A nanobody against a hemerythrin-like helical face

The surface covered by this nanobody was a stretch of helices, with exposed aromatic and aliphatic side chains set among acidic and polar ones. It belonged to a hemerythrin-like domain-containing protein from unclassified Candidatus Melainabacteria. Every structure here, and every rise or fall in binding, came from computation rather than measurement.

The target sequence: MTMKLKDELITGVEEIDKQHAELFEKFDRLLLACNNRMEIEEIRNIINYLEKYISIHFISEEKLMEKYDYPDKKSHIMEHRFFDENFISIKKVFKEQGGSIEFVRQIKQLLVNWFVQHIESVDKAFAEFIKSKIQ

The starting nanobody: QVQLVESGGGLVQAGDSLRLSCAASGLTDQILAEGWFRQAPGREREFVASILRVTGKRYGTDSVKGRFAISRDNAKNTMYLQMNSLKPEDTAVYYCAARLFFQPPRQGPYWGQGTQVTVSS

We numbered residues sequentially along each chain, without an antibody numbering scheme. In the starting model, CDR1 and CDR2 gathered around the target's Phe82 and Glu85, while CDR3 reached across to the helices bearing Leu110 and Trp114. Each variant was built on, and compared with, the best design so far, which we call the template. All mutations were in the binder.

1. When T55V/P105G was introduced, the predicted complex was far weaker. The binder's Thr55 had hydrogen-bonded to the target's Glu85 through both backbone and side chain, and Pro105 had rested against the target's Trp114, Gln117 and His118. Valine has threonine's shape but no hydroxyl to offer a carboxylate, a plausible cost. The variant could not be placed reliably, so its new contacts were unknown.

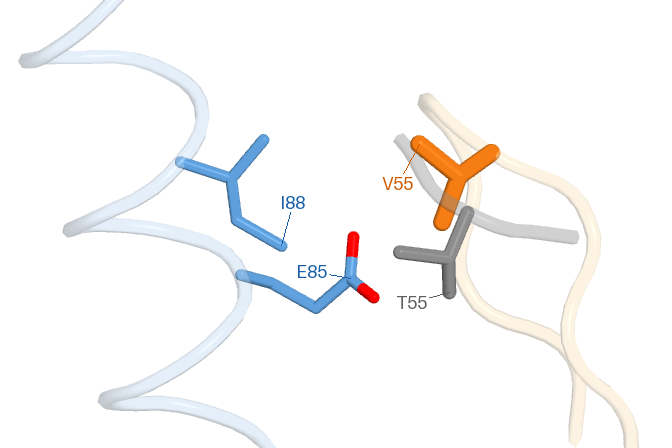
T55V, overlaid on the earlier design's pose, with the old side chain in gray, the new one in orange and the target's Glu85 and Ile88 in blue. Throughout, dashed lines are the polar contacts of just the one model drawn; only those that persist from model to model count as bonds in the text.

2. Introducing L32Y/R106V gave us a steep decline in predicted binding. Leu32 of CDR1 had nestled against the target's Phe82, Glu85 and Asn86, and the binder's Arg106 had formed a salt bridge with the target's Glu120. Tyrosine may have been too bulky for leucine's place, but without a dependable model we could not separate the two mutations.

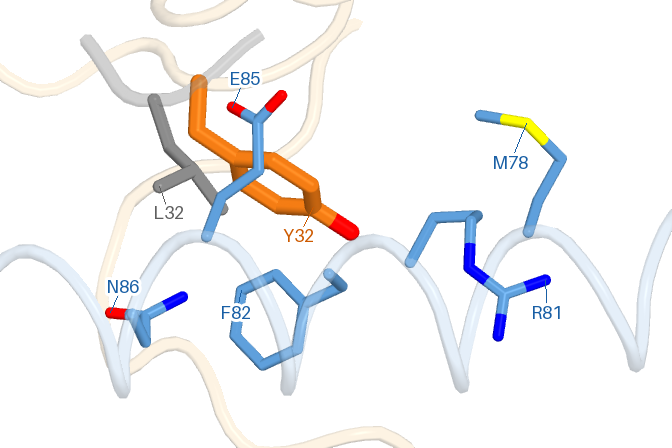
L32Y with the target's Met78, Arg81, Phe82, Glu85 and Asn86.

3. For V54I/F102V, we assessed binding to the target, and the variant was predicted to bind much less strongly than the template. The binder's Val54 had lain against the target's Glu85 and Ile88. Its Phe102 had spread across the target's Asn86, Ile90, Gln106, Gln109 and Leu110, a span that valine probably could not cover. No clear binding arrangement emerged.

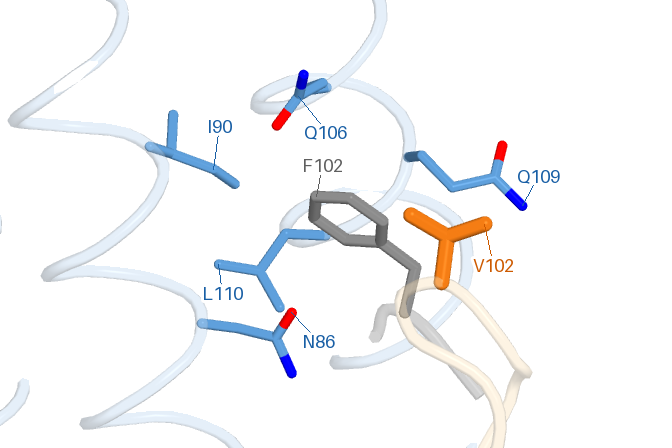
F102V with the target's Asn86, Ile90, Gln106, Gln109 and Leu110.

4. The sequence containing L52I/F101I was computed to bind the target far more loosely. Leu52 of CDR2 had pressed on the target's Phe82 and Glu85, and Phe101 of CDR3 on its Ser89. Both replacements stayed hydrophobic but branched closer to the backbone, so shape may have mattered, although the model was too uncertain to show it.

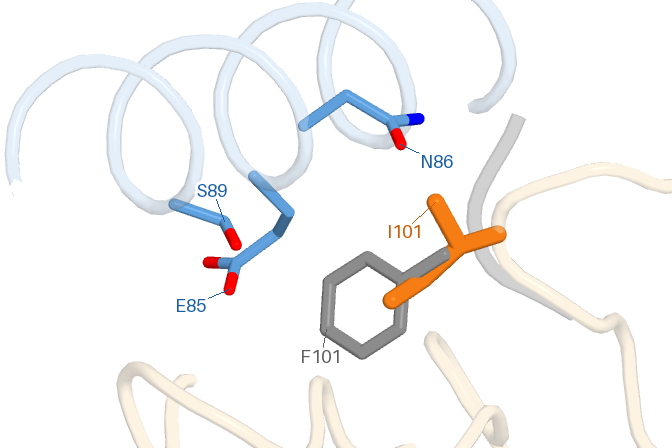
F101I, overlaid on the earlier pose, with the target's Glu85, Asn86 and Ser89.

5. With R53Y/R106D introduced, the modelled complex was much weaker. The binder's Arg53 had only grazed the target's Glu85, whereas Arg106 had paired with its Glu120. The variant removed two positive charges and added a negative one near those glutamates. Repulsion was therefore a reasonable guess, with no trustworthy structure to check it against.

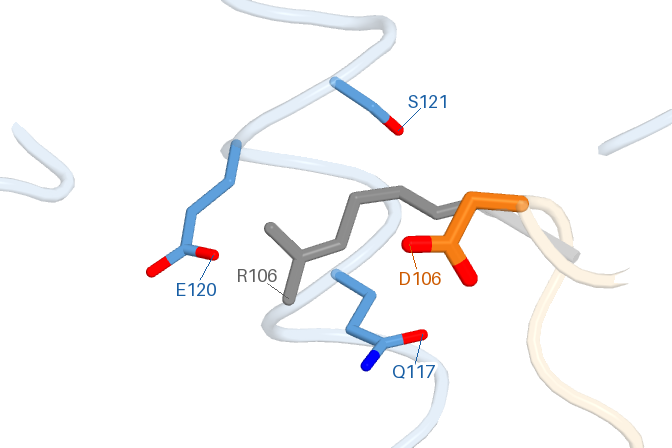
R106D with the target's Gln117, Glu120 and Ser121.

6. Introducing A33T/L52H produced a large drop in expected binding, and the nanobody's position became uncertain. Its Ala33 and Leu52 had both leaned on the target's Phe82. Threonine added bulk and a hydroxyl, and histidine brought a polar ring, either of which might have disturbed the nonpolar cover over that phenylalanine.

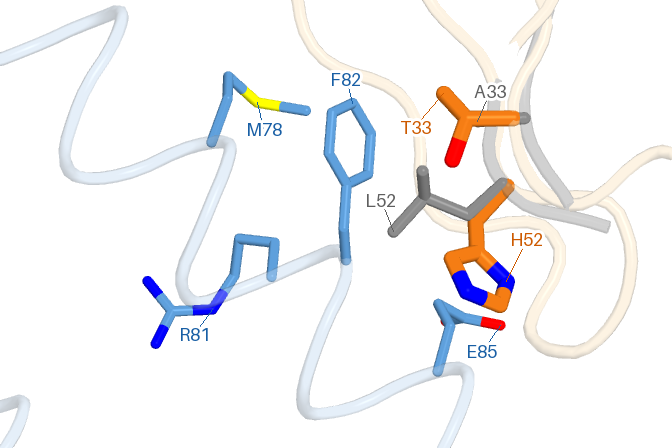
L52H and A33T, overlaid on the earlier pose, with the target's Met78, Arg81, Phe82 and Glu85.

7. We next assessed V54I/P105L, and its predicted binding fell well short of the template's. Isoleucine added a carbon where the binder's Val54 had met the target's Glu85 and Ile88. Leucine put a longer side chain where Pro105 had met the target's Trp114, Gln117 and His118. Crowding at either site was possible, but no convincing complex was obtained.

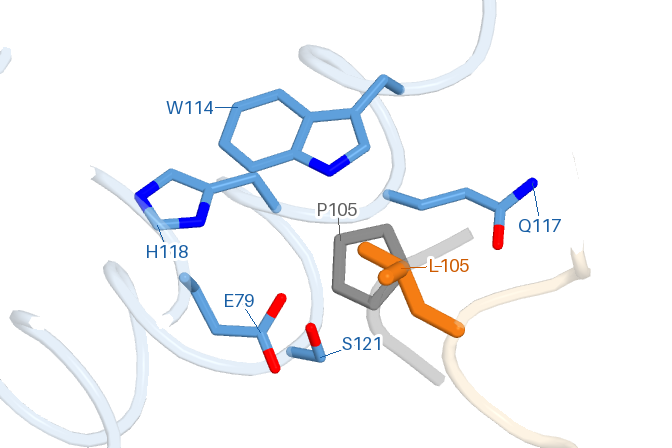
P105L, overlaid on the earlier pose, with the target's Glu79, Trp114, Gln117, His118 and Ser121.

8. The sequence carrying L32N/F102M bound much more loosely in the prediction, with no well-defined placement. Asparagine put a polar amide where the binder's Leu32 had touched the target's Phe82. Methionine exchanged the flat ring of Phe102, over the target's Ile90 and Leu110, for a flexible chain. Either could have loosened the hydrophobic fit.

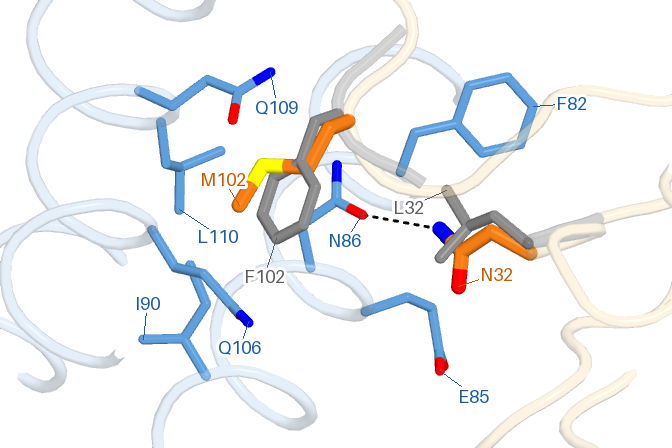
F102M and L32N with the target's Phe82, Glu85, Asn86, Ile90, Gln106, Gln109 and Leu110.

9. When T55V/F102R went in, the computed complex was far weaker. The binder lost the hydroxyl that Thr55 had offered the target's Glu85, and gained a charge where Phe102 had covered the target's Ile90 and Leu110. Both looked chemically costly, though the unresolved binding geometry left that an inference.

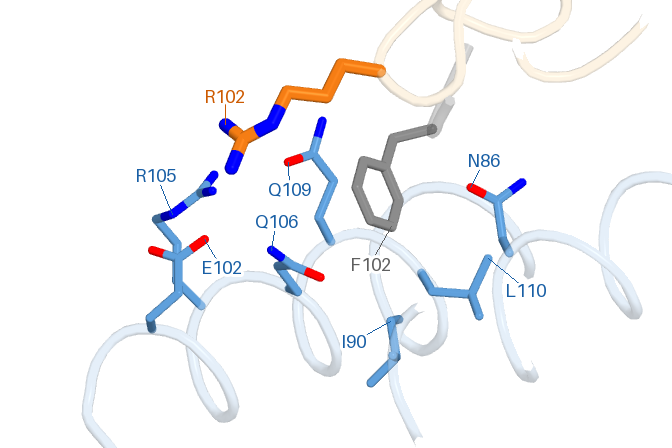
F102R, overlaid on the earlier pose, with the target's Asn86, Ile90, Glu102, Arg105, Gln106, Gln109 and Leu110.

10. Introducing P104W/P105R brought a sharp decline in predicted binding. Both CDR3 prolines had touched the target's Gln117, and Pro105 had also met its Trp114 and His118. Two large side chains may not have fitted so close to that helix, or the loop may have changed shape. The model was not reliable enough to decide.

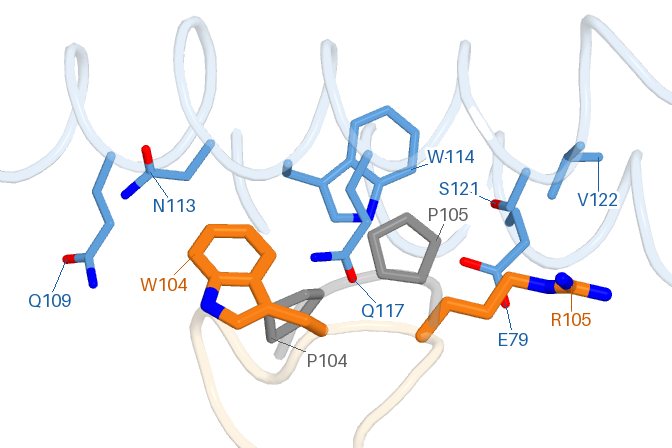
P105R and P104W with the target's Glu79, Gln109, Asn113, Trp114, Gln117, Ser121 and Val122.

11. Binding was then assessed for F101R/P105G, and the variant was predicted to bind more strongly than the template. Where the binder's Phe101 had simply rested on the target's Ser89, Arg101 hydrogen-bonded to the target's Asn86, Ser89 and Gln106. A long side chain with several donors apparently suited this polar cluster. Gly105 gave up proline's packing and only brushed the target's Glu79, and the binder's Phe102 lost its backbone hydrogen bond to Asn86. The contacts pointed to arginine as the source of the gain, though it was never tested alone. Since P105G was tolerated here, suspicion for variant 1 leaned toward T55V. We carried both mutations forward as the new template.

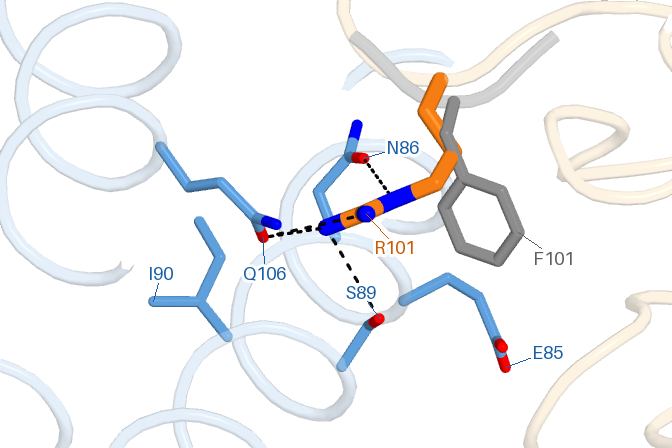
F101R with the target's Glu85, Asn86, Ser89, Ile90 and Gln106.

12. The sequence containing R101D/G105Q was expected to bind far more loosely than this template, and gave no credible docked structure. Aspartate is short and cannot donate the hydrogen bonds that the binder's Arg101 had made to the target's Asn86, Ser89 and Gln106. Glutamine, meanwhile, may have been too large for the spot near the target's Glu79 that Gly105 had occupied.

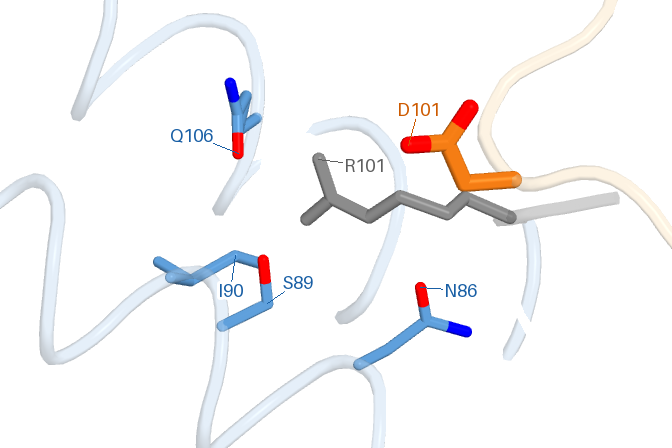
R101D, overlaid on the earlier pose, with the target's Asn86, Ser89, Ile90 and Gln106.

13. On introducing L32Q/L52N, we saw a much weaker predicted complex. Both binder leucines had lain against the target's Phe82 and Glu85, and both became polar amides. The new contacts could not be established, but the result was consistent with the phenylalanine ring preferring nonpolar neighbors.

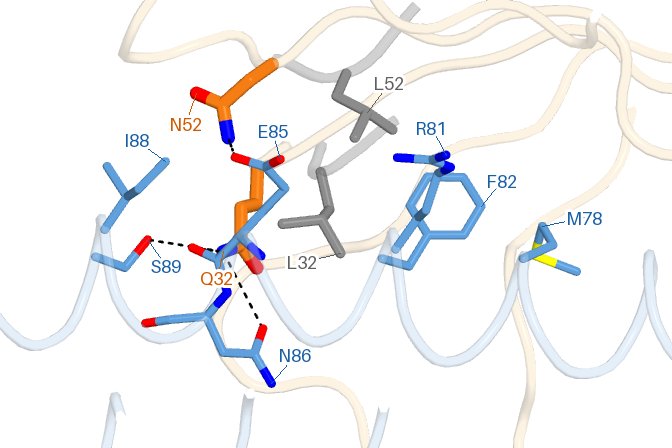
L32Q and L52N with the target's Met78, Arg81, Phe82, Glu85, Asn86, Ile88 and Ser89.

14. Introducing R99H/Q103K led to a large loss of computed binding. The binder's Arg99 had formed a salt bridge with the target's Glu79 while lying against its Phe82. His99, shorter and mostly uncharged, kept the Phe82 contact but lost the bridge. Lys103, like the glutamine before it, only skimmed the target's Trp114, and the binder's Val54 lost its packing against the target's Ile88. The missing salt bridge was the likeliest explanation, though not an isolated one.

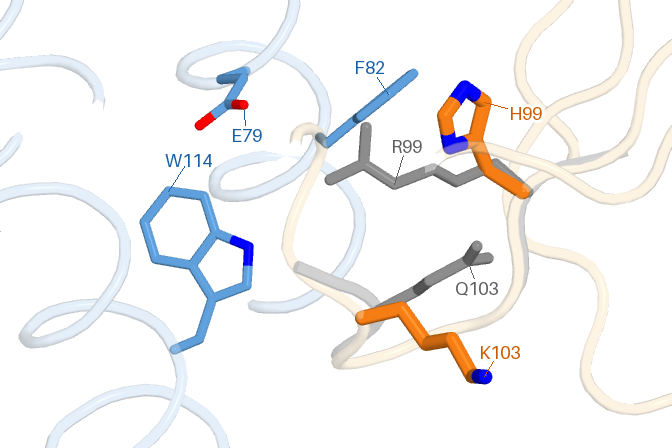
R99H and Q103K with the target's Glu79, Phe82 and Trp114.

15. When we assessed V54I/R101I, the variant was predicted to bind much less strongly than the template, and its orientation was unclear. An isoleucine side chain could not replace the hydrogen bonds from the binder's Arg101 to the target's Asn86, Ser89 and Gln106. V54I, beside the target's Ile88, again came with a drastic partner mutation, so its own effect remained unknown.

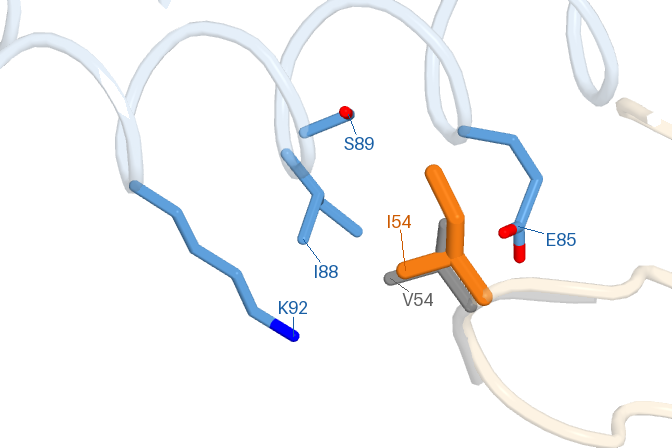
V54I, overlaid on the earlier pose, with the target's Glu85, Ile88, Ser89 and Lys92.

16. The sequence containing G105S/R106Q bound the target more tightly in the prediction. Where the binder's Gly105 had hardly reached the target's Glu79, Ser105 hydrogen-bonded to Glu79 and His118 and packed against Glu79 and Val122. Serine seemed small enough to fit while supplying a hydroxyl for these polar neighbors. The binder's Arg106 had by now lost its original salt bridge and merely brushed the target's Gln117; the glutamine replacing it settled against the target's Ser121. The binder's Gln103 also gained a backbone hydrogen bond to the target's Trp114. We could not divide the credit, and both mutations entered the template.

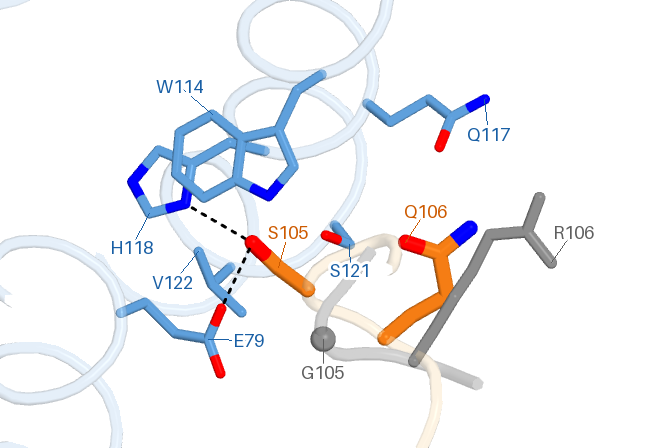
G105S and R106Q with the target's Glu79, Trp114, Gln117, His118, Ser121 and Val122.

17. When R101F/F102G was introduced, the modelled complex was far weaker and could not be positioned with confidence. Restoring phenylalanine at binder position 101 removed the donors for the target's Asn86, Ser89 and Gln106. Glycine at 102 removed the ring over the target's Ile90 and Leu110. Because the starting design had managed with Phe101, losing that neighboring ring was probably part of the cost.

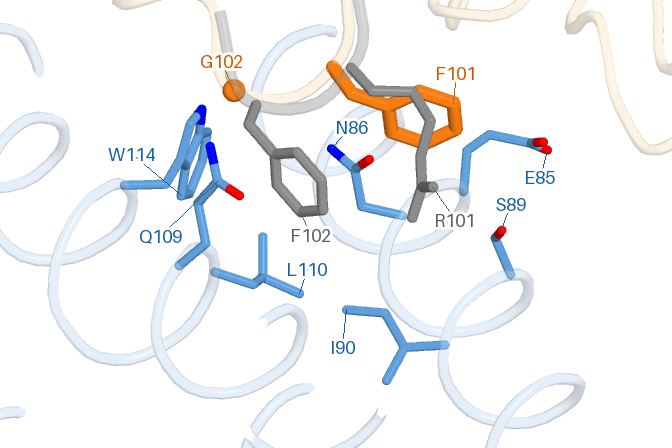
F102G and R101F, overlaid on the earlier pose, with the target's Glu85, Asn86, Ser89, Ile90, Gln109, Leu110 and Trp114.

The best design overall was variant 16, which differed from the start by F101R/P105S/R106Q, all in CDR3. Its predicted binding was far better than the starting nanobody's, although its modelled interface was only moderately certain.

The final sequence: QVQLVESGGGLVQAGDSLRLSCAASGLTDQILAEGWFRQAPGREREFVASILRVTGKRYGTDSVKGRFAISRDNAKNTMYLQMNSLKPEDTAVYYCAARLRFQPSQQGPYWGQGTQVTVSS

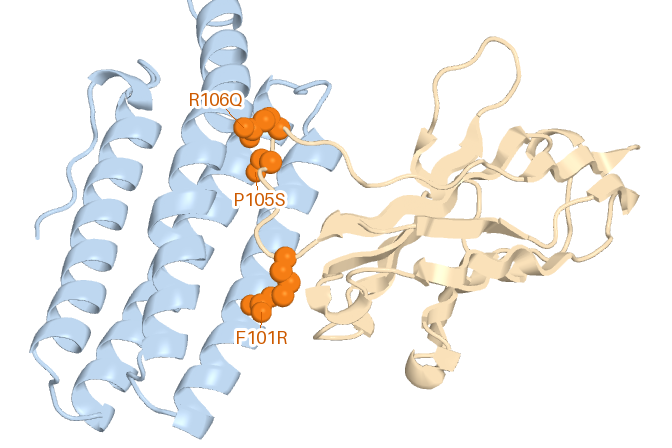
The whole final complex, with the target in pale blue, the binder in pale orange and the side chains that differ from the start as orange spheres.

So what did this target want from a binder? Mutations always came in pairs, so the lessons for single positions remained inferences. The predictions favored nonpolar cover for the target's Phe82, supplied by the binder's Leu32, Ala33 and Leu52, and a broad aromatic ring, Phe102, over the target's Ile90 and Leu110. Around these, they favored well-matched polar partners: the binder's Thr55 hydroxyl and CDR2 backbone for Glu85, and its Arg99 for a salt bridge with Glu79. The gains came with a long hydrogen-bond donor, Arg101, facing the target's Asn86, Ser89 and Gln106, and with a small hydroxyl residue, Ser105, reaching Glu79 and His118, accompanied by a neutral glutamine against Ser121.

The predictions argued against polar or bulkier replacements around the target's Phe82, and against giving up the binder's Thr55 hydroxyl, Arg99 charge or Phe102 ring. They also disfavored acidic or branched aliphatic residues at binder positions 101 and 106, and long side chains at 105.